# Shaping a minibinder against a peptidase C39-like domain

The target is a peptidase C39-like domain-containing protein from Erysipelotrichales.

Target sequence: MARVLNSYLFPGTSIPSADEPGYHVQTLSPDDHTQDASDTFSRRCVQNIDDGYPVFAAVDLNALYPALAHANHMVIVIGYEKNKDQITSYYIIDPYPPVQDEVHRGLKQFTAQELVRAILVNEEPAYIW

Starting minibinder: NLEKILKKFKKILAELFEAMEEMLEEMEEEGESEEDFEKLKSLYEFVEEAKFDVEVLEENLKQ

Computed backbone of the complex, before any changes:
């Protein structure tokens, strides 16, 4: 059990195929085609969220919050908005206190381009789905 | 509908939190790697913080 979760959390180990049950890890490379990465992430987010599961995304903190330093950061994707079968934005929960406000707390909304870019520019681009 | 999403994820995060707690207990009993335990524990604490945040936000929307 622990070995399976560790495989999910840290890339470079054996990971279940996308068709197998359980949590999956997707690592990304700076060389990945951005649109293909965005399309795959979108499909997996829709699948997970519609099935009642989150997606954990590793992001560059500065890419989401320009006033903050670069850091390997994690957010939880809990929802999305669509237009004409394409995701336009994602809803995320970020429990990091410095980015919380009085009304929405850690709930944030980012465009699909903003979130995917934040994943790709991170020092260790990856998400758990 | 944001409220519906929050209610759904409150339940999911609670279930995930409980599952991770069981996994941490098993790792400790079996003497698993300290590095692997620390990594899972960090994610467990992150999930706990997110769960609390969703609970507070859901309560605020009911007002």
């Amino acid at each position: 059990m622990a070995r399976v979760l560790n495989s999910y959390l840290f890339p470079g180990t054996s990971i279940p195929s996308a068709d197998e049950p359980g949590y999956h890890v997707q690592t990304l490379s700076p060389d990945d085609h951005t649109q293909d990465a965005s399309d795959t992430f979108s499909r997996r987010c829709v699948q997970n969220i519609d099935d009642g599961y989150p997606v954990f995304a590793a992001v560059d903190l500065n890419a989401l919050y320009p006033a903050l330093a670069h850091a390997n950061h994690m957010v939880i994707v809990i929802g999305y908005e669509k237009n004409k079968d394409q995701i336009t934005s994602y809803y995320i929960i970020d429990p990091y206190p410095p980015v919380q406000d009085e009304v929405h707390r850690g709930l944030k909304q980012f465009t699909a381009q903003e979130l995917v870019r934040a994943i790709l520019v991170n020092e260790e681009p990856a998400y758990i789905w | 509908n944001l409220e519906k999403i929050l209610k759904k994820f409150k339940k999911i995060l609670a279930e995930l939190f409980e599952a991770m707690e069981e996994m941490l207990e098993e790792m400790e009993e079996e003497g698993e790697s300290e590095e692997d335990f620390e990594k899972l524990k960090s994610l467990y604490e992150f999930v706990e913080e997110a769960k609390f945040d969703v609970e507070v936000l859901e309560e605020n929307l009911k007002q």

All structures and effects on binding described here are computational predictions, not measurements.

## Helix 1 and the end of helix 2

Trial 1 makes L57V+N60A in helix 2 of the binder. Leu57 rests against target His104 and Leu107, while Asn60 only grazes target Val103. The variant shows poorer predicted binding than the starting design, which remains the running best. It cannot be placed reliably on the target, so there are no contacts to show which substitution is responsible.

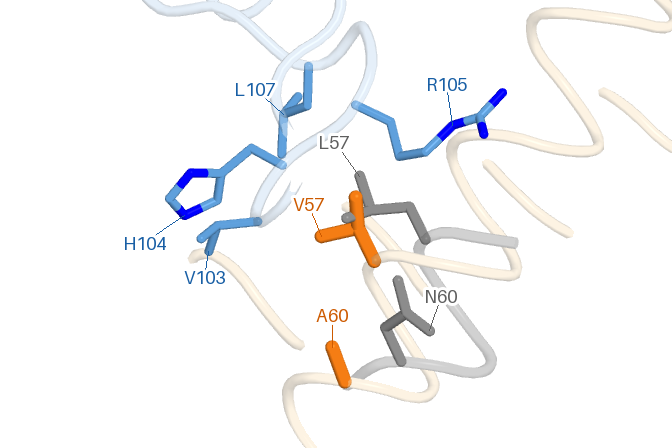
L57V+N60A near target Val103, His104, Arg105 and Leu107, with old side chains in gray, new ones in orange and target residues in blue. Only one of the repeated predictions is pictured each time, with dashes for its possible hydrogen bonds; the text counts only contacts that most of the models share.

Trial 2 combines I5M+F9L+A50S. In helix 1, Ile5 touches target Ile78, and Phe9 covers target Ile49, Tyr53, Pro54 and Ile78. Ala50, in helix 2, brushes target Ile76, Ile93 and Pro95. Should the set be adopted, the target is expected to be held about equally tightly, so the running best stays.

The binder shifts. Met5 spans target Ile49, Gly52, Pro54 and Ile78, Leu9 meets target Pro54 and Ile76, and Ser50 makes only marginal contact. Binder Ala19 gains target Tyr8, but binder Leu2, Lys8 and Leu43 lose interactions, and these changes may cancel.

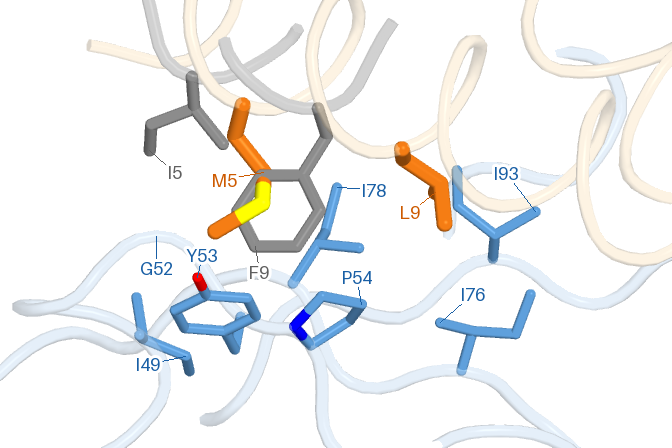
F9L+I5M beside target Ile49, Gly52, Tyr53, Pro54, Ile76 and Ile78.

Trial 3 makes M23E+D53Y. Binder Met23 lies against target Leu5, and Asp53 forms a hydrogen bond with target Gln100 and a salt bridge with target Arg105. In the prediction, the pair renders the binder less sticky toward the target, and it is dropped. No dependable arrangement emerges. A charge beside a leucine, or a bulky ring replacing a compact polar group, could each be to blame.

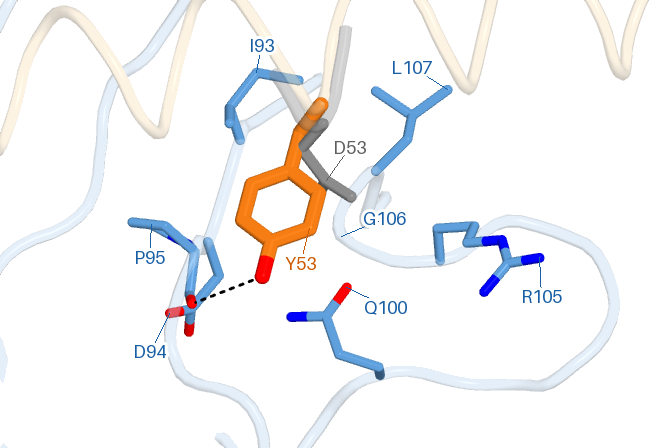
D53Y among target Ile93, Pro95, Gln100, Arg105 and Gly106.

Trial 4 tests I5M+F9L+M20F. Binder Ile5 and Phe9 again start on the hydrophobic patch around target Ile78, while Met20, farther along helix 1, has no consistent partner. The variant shows better predicted binding and becomes the running best.

The binder shifts, and Met5 and Leu9 take up the same contacts as in trial 2. Now Phe20 also lies against target Met1 and Val4, while binder Leu16 gains target Val4 and Leu5, and Ala19 reaches target Tyr8. This apparently outweighs the lost hydrogen bond from binder Lys8 to the backbone of target Ile49 and the lost packing of binder Leu2 and Leu43. The broad ring of Phe20 is the likeliest source of the gain, although trial 2 also carries A50S and is an imperfect control.

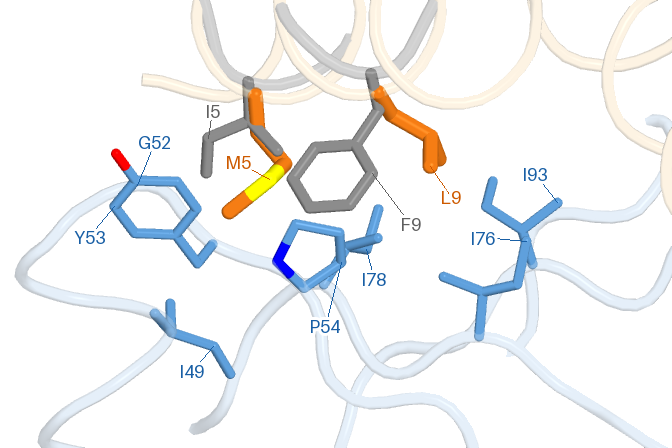
F9L+I5M near target Ile49, Pro54, Ile76 and Ile78, with the old binder laid onto the new pose.

Trial 5 makes N60D at a position that has no lasting target contact in the running best. Should it be adopted, the target is predicted to be held about as tightly as before, and it is not kept. Asp60 finds no steady partner either, which suggests that placing an acid in the neighborhood of target Arg105 is not enough to form a useful salt bridge.

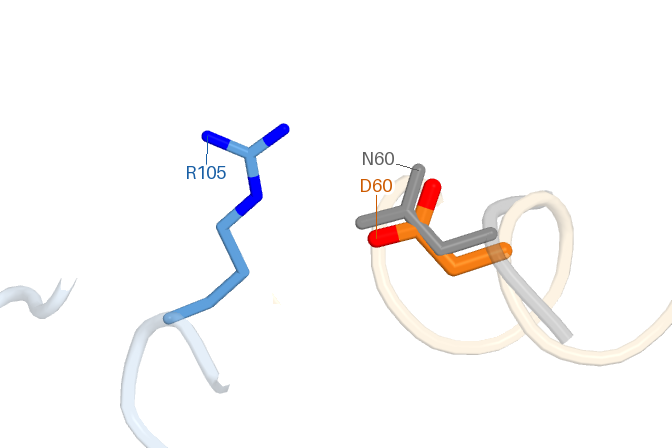
N60D and target Arg105.

## The hydrophobic face and its polar border

Trial 6 makes M5A+A50S. Binder Met5 spans target Ile49, Gly52, Pro54 and Ile78, and Ala50 sits on target Pro95. The pair renders the modelled binder less sticky and is discarded. Ser50 keeps the proline contact, but Ala5 scarcely reaches target Ile78, and new packing by binder Leu2 and Phe46 does not compensate. The probable cost is the loss of methionine's long, flexible chain, which covers a patch that a methyl group cannot.

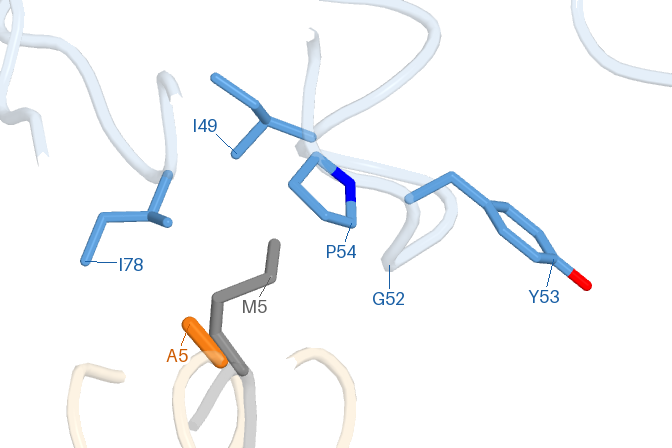
M5A against target Ile49, Gly52, Tyr53, Pro54 and Ile78.

Trial 7 introduces E15V where binder Glu15 leans on target Tyr8. The variant shows essentially unchanged predicted binding, so Glu15 stays. Val15 touches the same ring, and binder Lys8 picks up target Tyr53. The tyrosine seems about as well served by the methylene groups of glutamate as by valine.

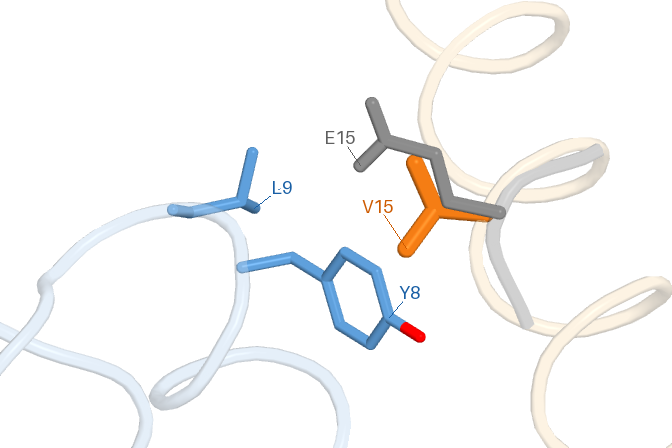
E15V beside target Tyr8 and Leu9.

Trial 8 makes D53T. In the running best, binder Asp53 forms a hydrogen bond with the backbone of target Gly106. With the substitution adopted, the target is expected to be held more tightly, and this design becomes the running best.

Thr53 packs against target Ile93 and hydrogen-bonds to target Gln100. Elsewhere, binder Lys8 gains target Tyr53, and binder Phe46 gains target Phe56. Because it is made alone, D53T earns the credit. Threonine probably suits this border because it offers a methyl group to the nonpolar side and a hydroxyl to the polar side, with little bulk and no charge.

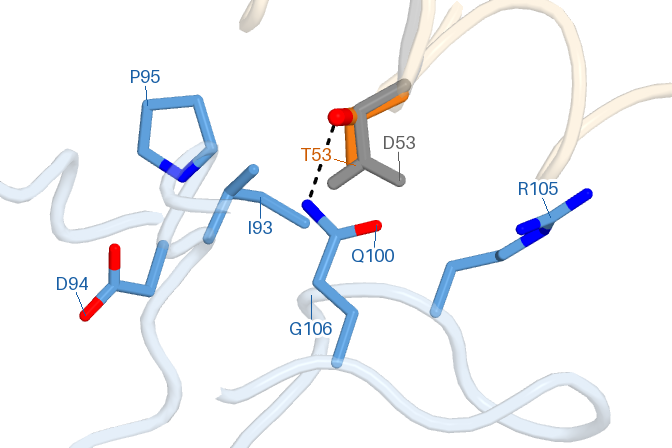
D53T among target Ile93, Pro95, Gln100, Arg105 and Gly106.

Trial 9 combines A19Q+F46M. Binder Ala19 touches target Tyr8, and Phe46 nestles among target Met1, Phe56, Met74, Ile76 and Pro95. The pair is predicted to render the binder far less sticky, and it is rejected. Gln19 leaves the tyrosine and only skims target Leu9, while Met46 retains just target Met74 and Pro95. Methionine is hydrophobic but apparently cannot fill the space of the ring, though either substitution could account for much of the loss.

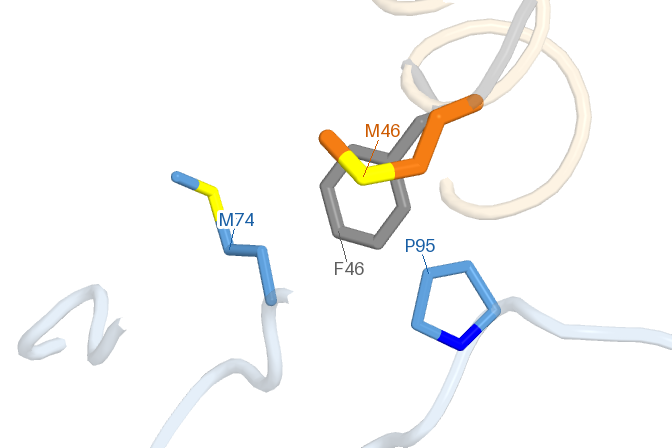
F46M with target Met74 and Pro95, the old binder laid onto the new pose.

Trial 10 tests L16M+M23V+V56Y. Binder Leu16 contacts target Val4 and Leu5, Met23 just reaches target Val4, and Val56 lies along target Arg105. The variant shows much poorer computed binding and is set aside. Met16 trades target Val4 for Met1, and Val23 has no stable contact. Tyr56 keeps the arginine and adds a hydrogen bond to the backbone of target Glu102. Looser packing around target Val4 may matter, but the contacts do not explain so large a drop.

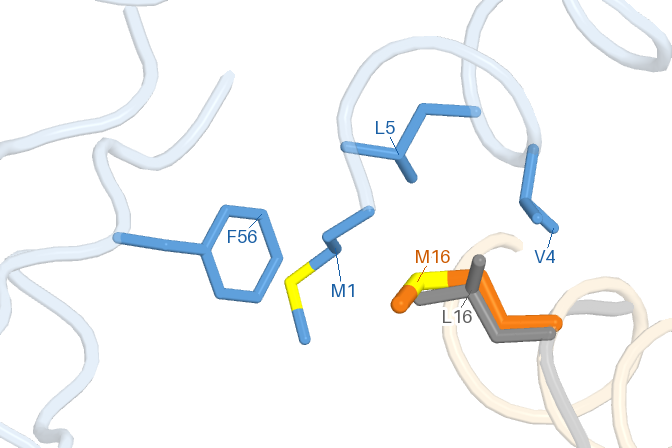
L16M beside target Met1, Val4, Leu5 and Phe56.

## Around target Pro95

Trial 11 makes E15I+E49I+V56H. Binder Glu15, Glu49 and Val56 touch target Tyr8, Pro95 and Arg105, respectively. Should these be adopted, the predicted grip on the target stays about the same, so none is carried forward.

Ile49 reaches target Pro95 and Pro97, His56 stays on the arginine, and binder Asn60 gains a hydrogen bond to the backbone of target Glu102. However, binder Ile15 and Ala19 are both off target Tyr8, and Thr53 loses target Ile93. The gains and losses plausibly balance.

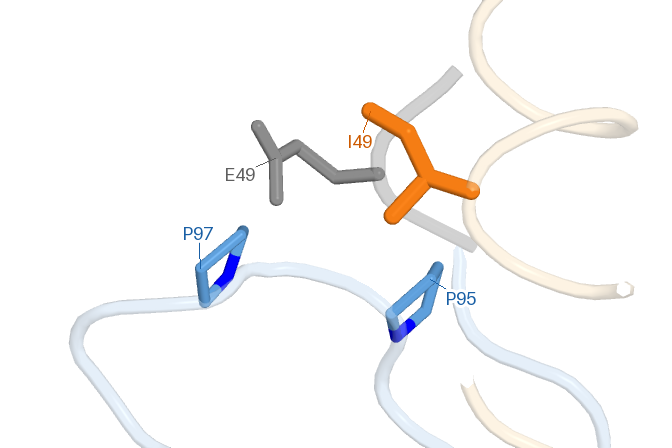
E49I next to target Pro95 and Pro97.

Trial 12 combines M5T+A19F+T53H. Binder Met5 covers the patch around target Pro54 and Ile78, Ala19 meets target Tyr8, and Thr53 engages target Ile93 and Gln100. In the model, the set renders the binder much less sticky, and the running best stands. With no trustworthy placement, the cause is uncertain. Threonine may be too short for position 5, and rings may crowd positions 19 and 53.

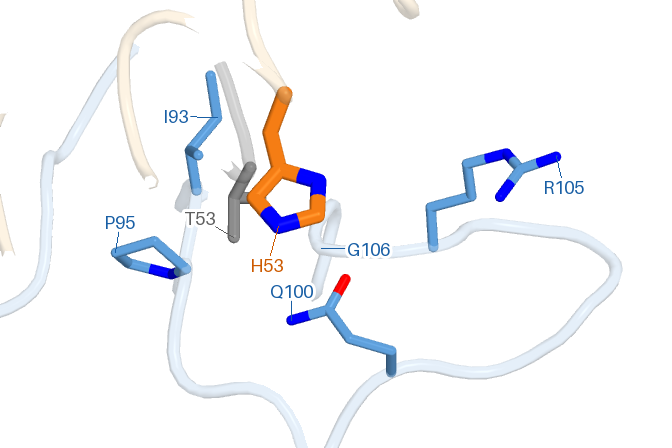
T53H among target Ile93, Pro95, Gln100, Arg105 and Gly106.

Trial 13 makes L2F+I12V+A50W. Binder Leu2 lightly brushes target Ile78 and Leu107, Ile12 rests on target Pro54, and Ala50 sits on target Pro95. The variant shows far poorer predicted binding and is not retained.

The new contacts look generous. Phe2 meets target Ile78, Tyr91 and Leu107, Val12 moves to target Leu9, and Trp50 spreads over target Met1, Phe56, Met74, Val75, Ile76 and Pro95. Yet binder Phe46 loses target Phe56 and Ile76, suggesting that tryptophan competes with its neighbor one turn away. A side chain can touch more of the target without improving the overall fit.

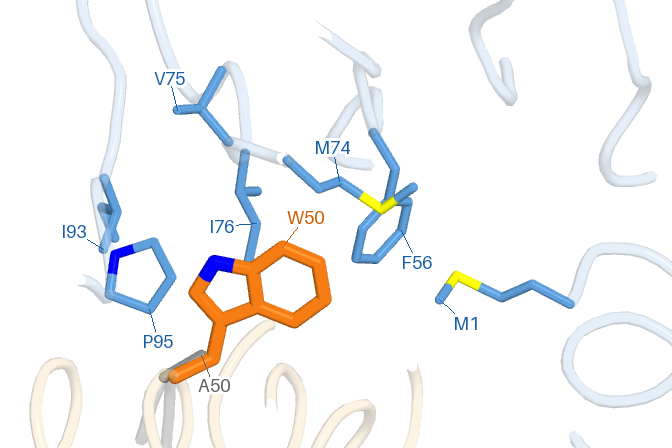
A50W with target Met1, Phe56, Met74, Val75, Ile76 and Pro95.

Trial 14 tests L2V+A50I, again replacing binder Leu2 at the fringe of target Ile78 and Leu107, and Ala50 on target Pro95. Should the pair be adopted, the target is expected to be held far more weakly, so it is dropped. No reliable complex is obtained. Together with trial 13, this suggests that position 50 has little room for bulk, although both trials also replace binder Leu2.

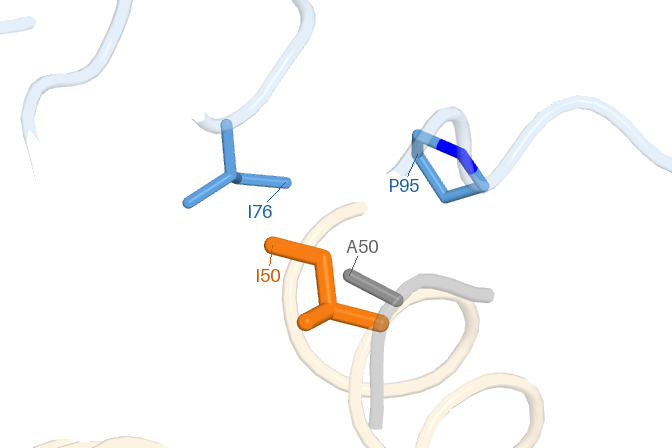
A50I near target Ile76 and Pro95.

## The target's Arg105 loop and the interface rim

Trial 15 makes E38N+L57V. Binder Glu38 has no persistent target contact, while Leu57 touches target Ile93, His104, Arg105 and Leu107. The pair is predicted to render the binder stickier, and both substitutions enter the running best.

Asn38 remains unengaged, whereas Val57 fits against target Ile93, Gly106 and Leu107. Binder Leu2 and Leu6 gain target Ile78 and Met5 gains target Tyr53, though Phe46 loses target Phe56. The shorter valine may let helix 1 settle closer, but its effect is not isolated. The different outcome of L57V in trial 1 could reflect the accompanying N60A or the earlier sequence and pose.

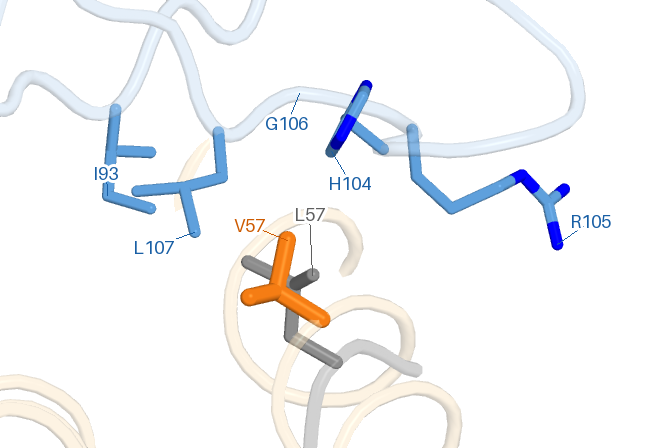
L57V beside target Ile93, His104, Arg105, Gly106 and Leu107.

Trial 16 combines K8Y+L43F. Binder Lys8 lies along target Tyr53, and Leu43 barely reaches target Met1. The variant shows poorer modelled binding and is discarded. The binder's new Tyr8 contacts target Gly52 instead of Tyr53, and Phe43 packs against target Met1. A flexible lysine may follow the target's tyrosine better than a rigid ring can, but the contacts give no clear cause.

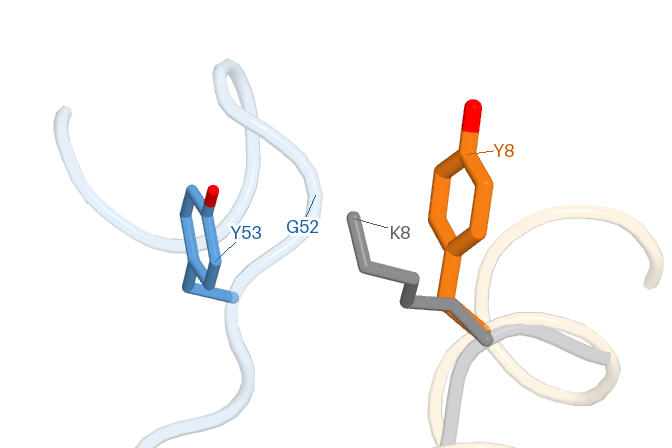
K8Y next to target Gly52 and Tyr53.

Trial 17 makes V47G+V56E. Binder Val47 has no regular target partner, and Val56 rests on target Arg105. Should the pair be adopted, the predicted hold on the target becomes much weaker, so the running best stays.

Glu56 still touches the arginine, but no salt bridge appears. Binder Ile12 loses target Leu9 and binder Leu16 loses target Val4 and Leu5, while binder Met23, Leu40 and Leu43 gain contacts on that same target helix. Glycine is a poor helix former, so Gly47 may loosen the binder's fold and disturb contacts at a distance, although Glu56 could also contribute.

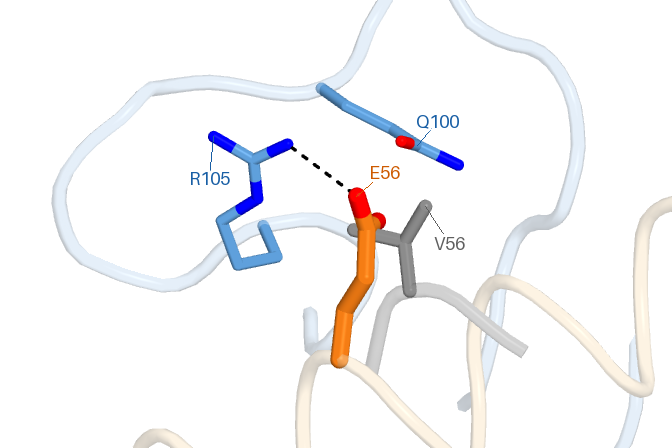
V56E near target Gln100 and Arg105.

Trial 18 tests E18K+A19G+E49A. Binder Glu18 makes no sustained contact, Ala19 touches target Tyr8, and Glu49 lies across target Pro95 and Pro97. In the prediction, the set renders the binder less sticky, and it is rejected. Lys18 and Gly19 only graze the region of target Tyr8, and Ala49 hardly reaches target Pro95. Shortening the side chains at positions 19 and 49 probably removes useful packing, and glycine may also weaken helix 1.

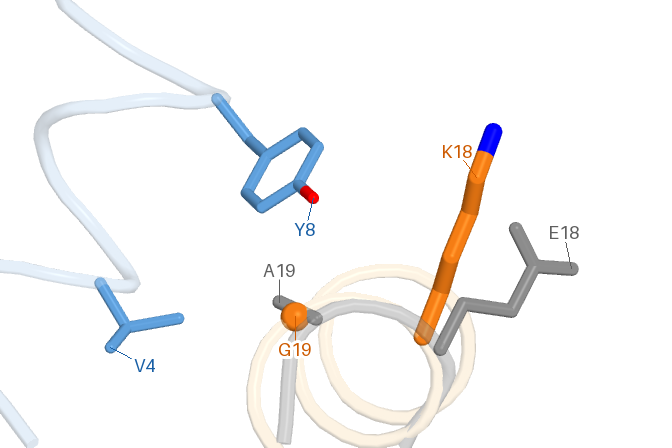
A19G+E18K beside target Val4 and Tyr8.

## The whole interface

The best design overall is that of trial 15. It carries I5M+F9L+M20F+E38N+D53T+L57V and is predicted, with a confidently modelled interface, to bind far better than the starting design.

Final sequence: NLEKMLKKLKKILAELFEAFEEMLEEMEEEGESEEDFNKLKSLYEFVEEAKFTVEVVEENLKQ

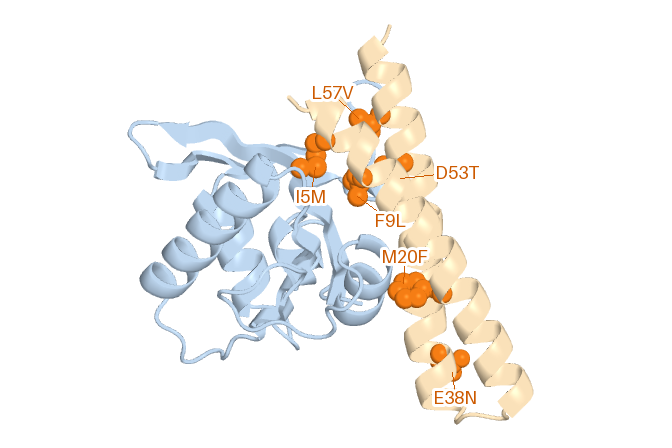
The final complex, with the target in pale blue, the binder in pale orange and side chains that differ from the start as orange spheres.

The predictions favor a largely hydrophobic face spread over both binder helices. On helix 1, they favor a long, flexible Met5 with Leu9 beside it, covering the patch formed by target Ile49, Pro54, Ile76 and Ile78. Farther along, binder Leu16 and an aromatic Phe20 cover target Met1, Val4 and Leu5, and a small Ala19 meets target Tyr8.

On helix 2, they favor an aromatic Phe46 against target Met74, Ile76 and Pro95, with a small residue at position 50 to leave it room. A compact Thr53 combines packing with a hydrogen bond to target Gln100, and valines at binder positions 56 and 57 fit the target loop from Arg105 to Leu107. Binder position 15 tolerates valine and position 60 tolerates aspartate, without predicted gain.

The predictions disfavor short side chains at binder position 5, bulk at 19 or 50, rings at 53, loss of the ring at 46, and glycine within either helix. Each of these warnings is an inference from substitutions made in combination.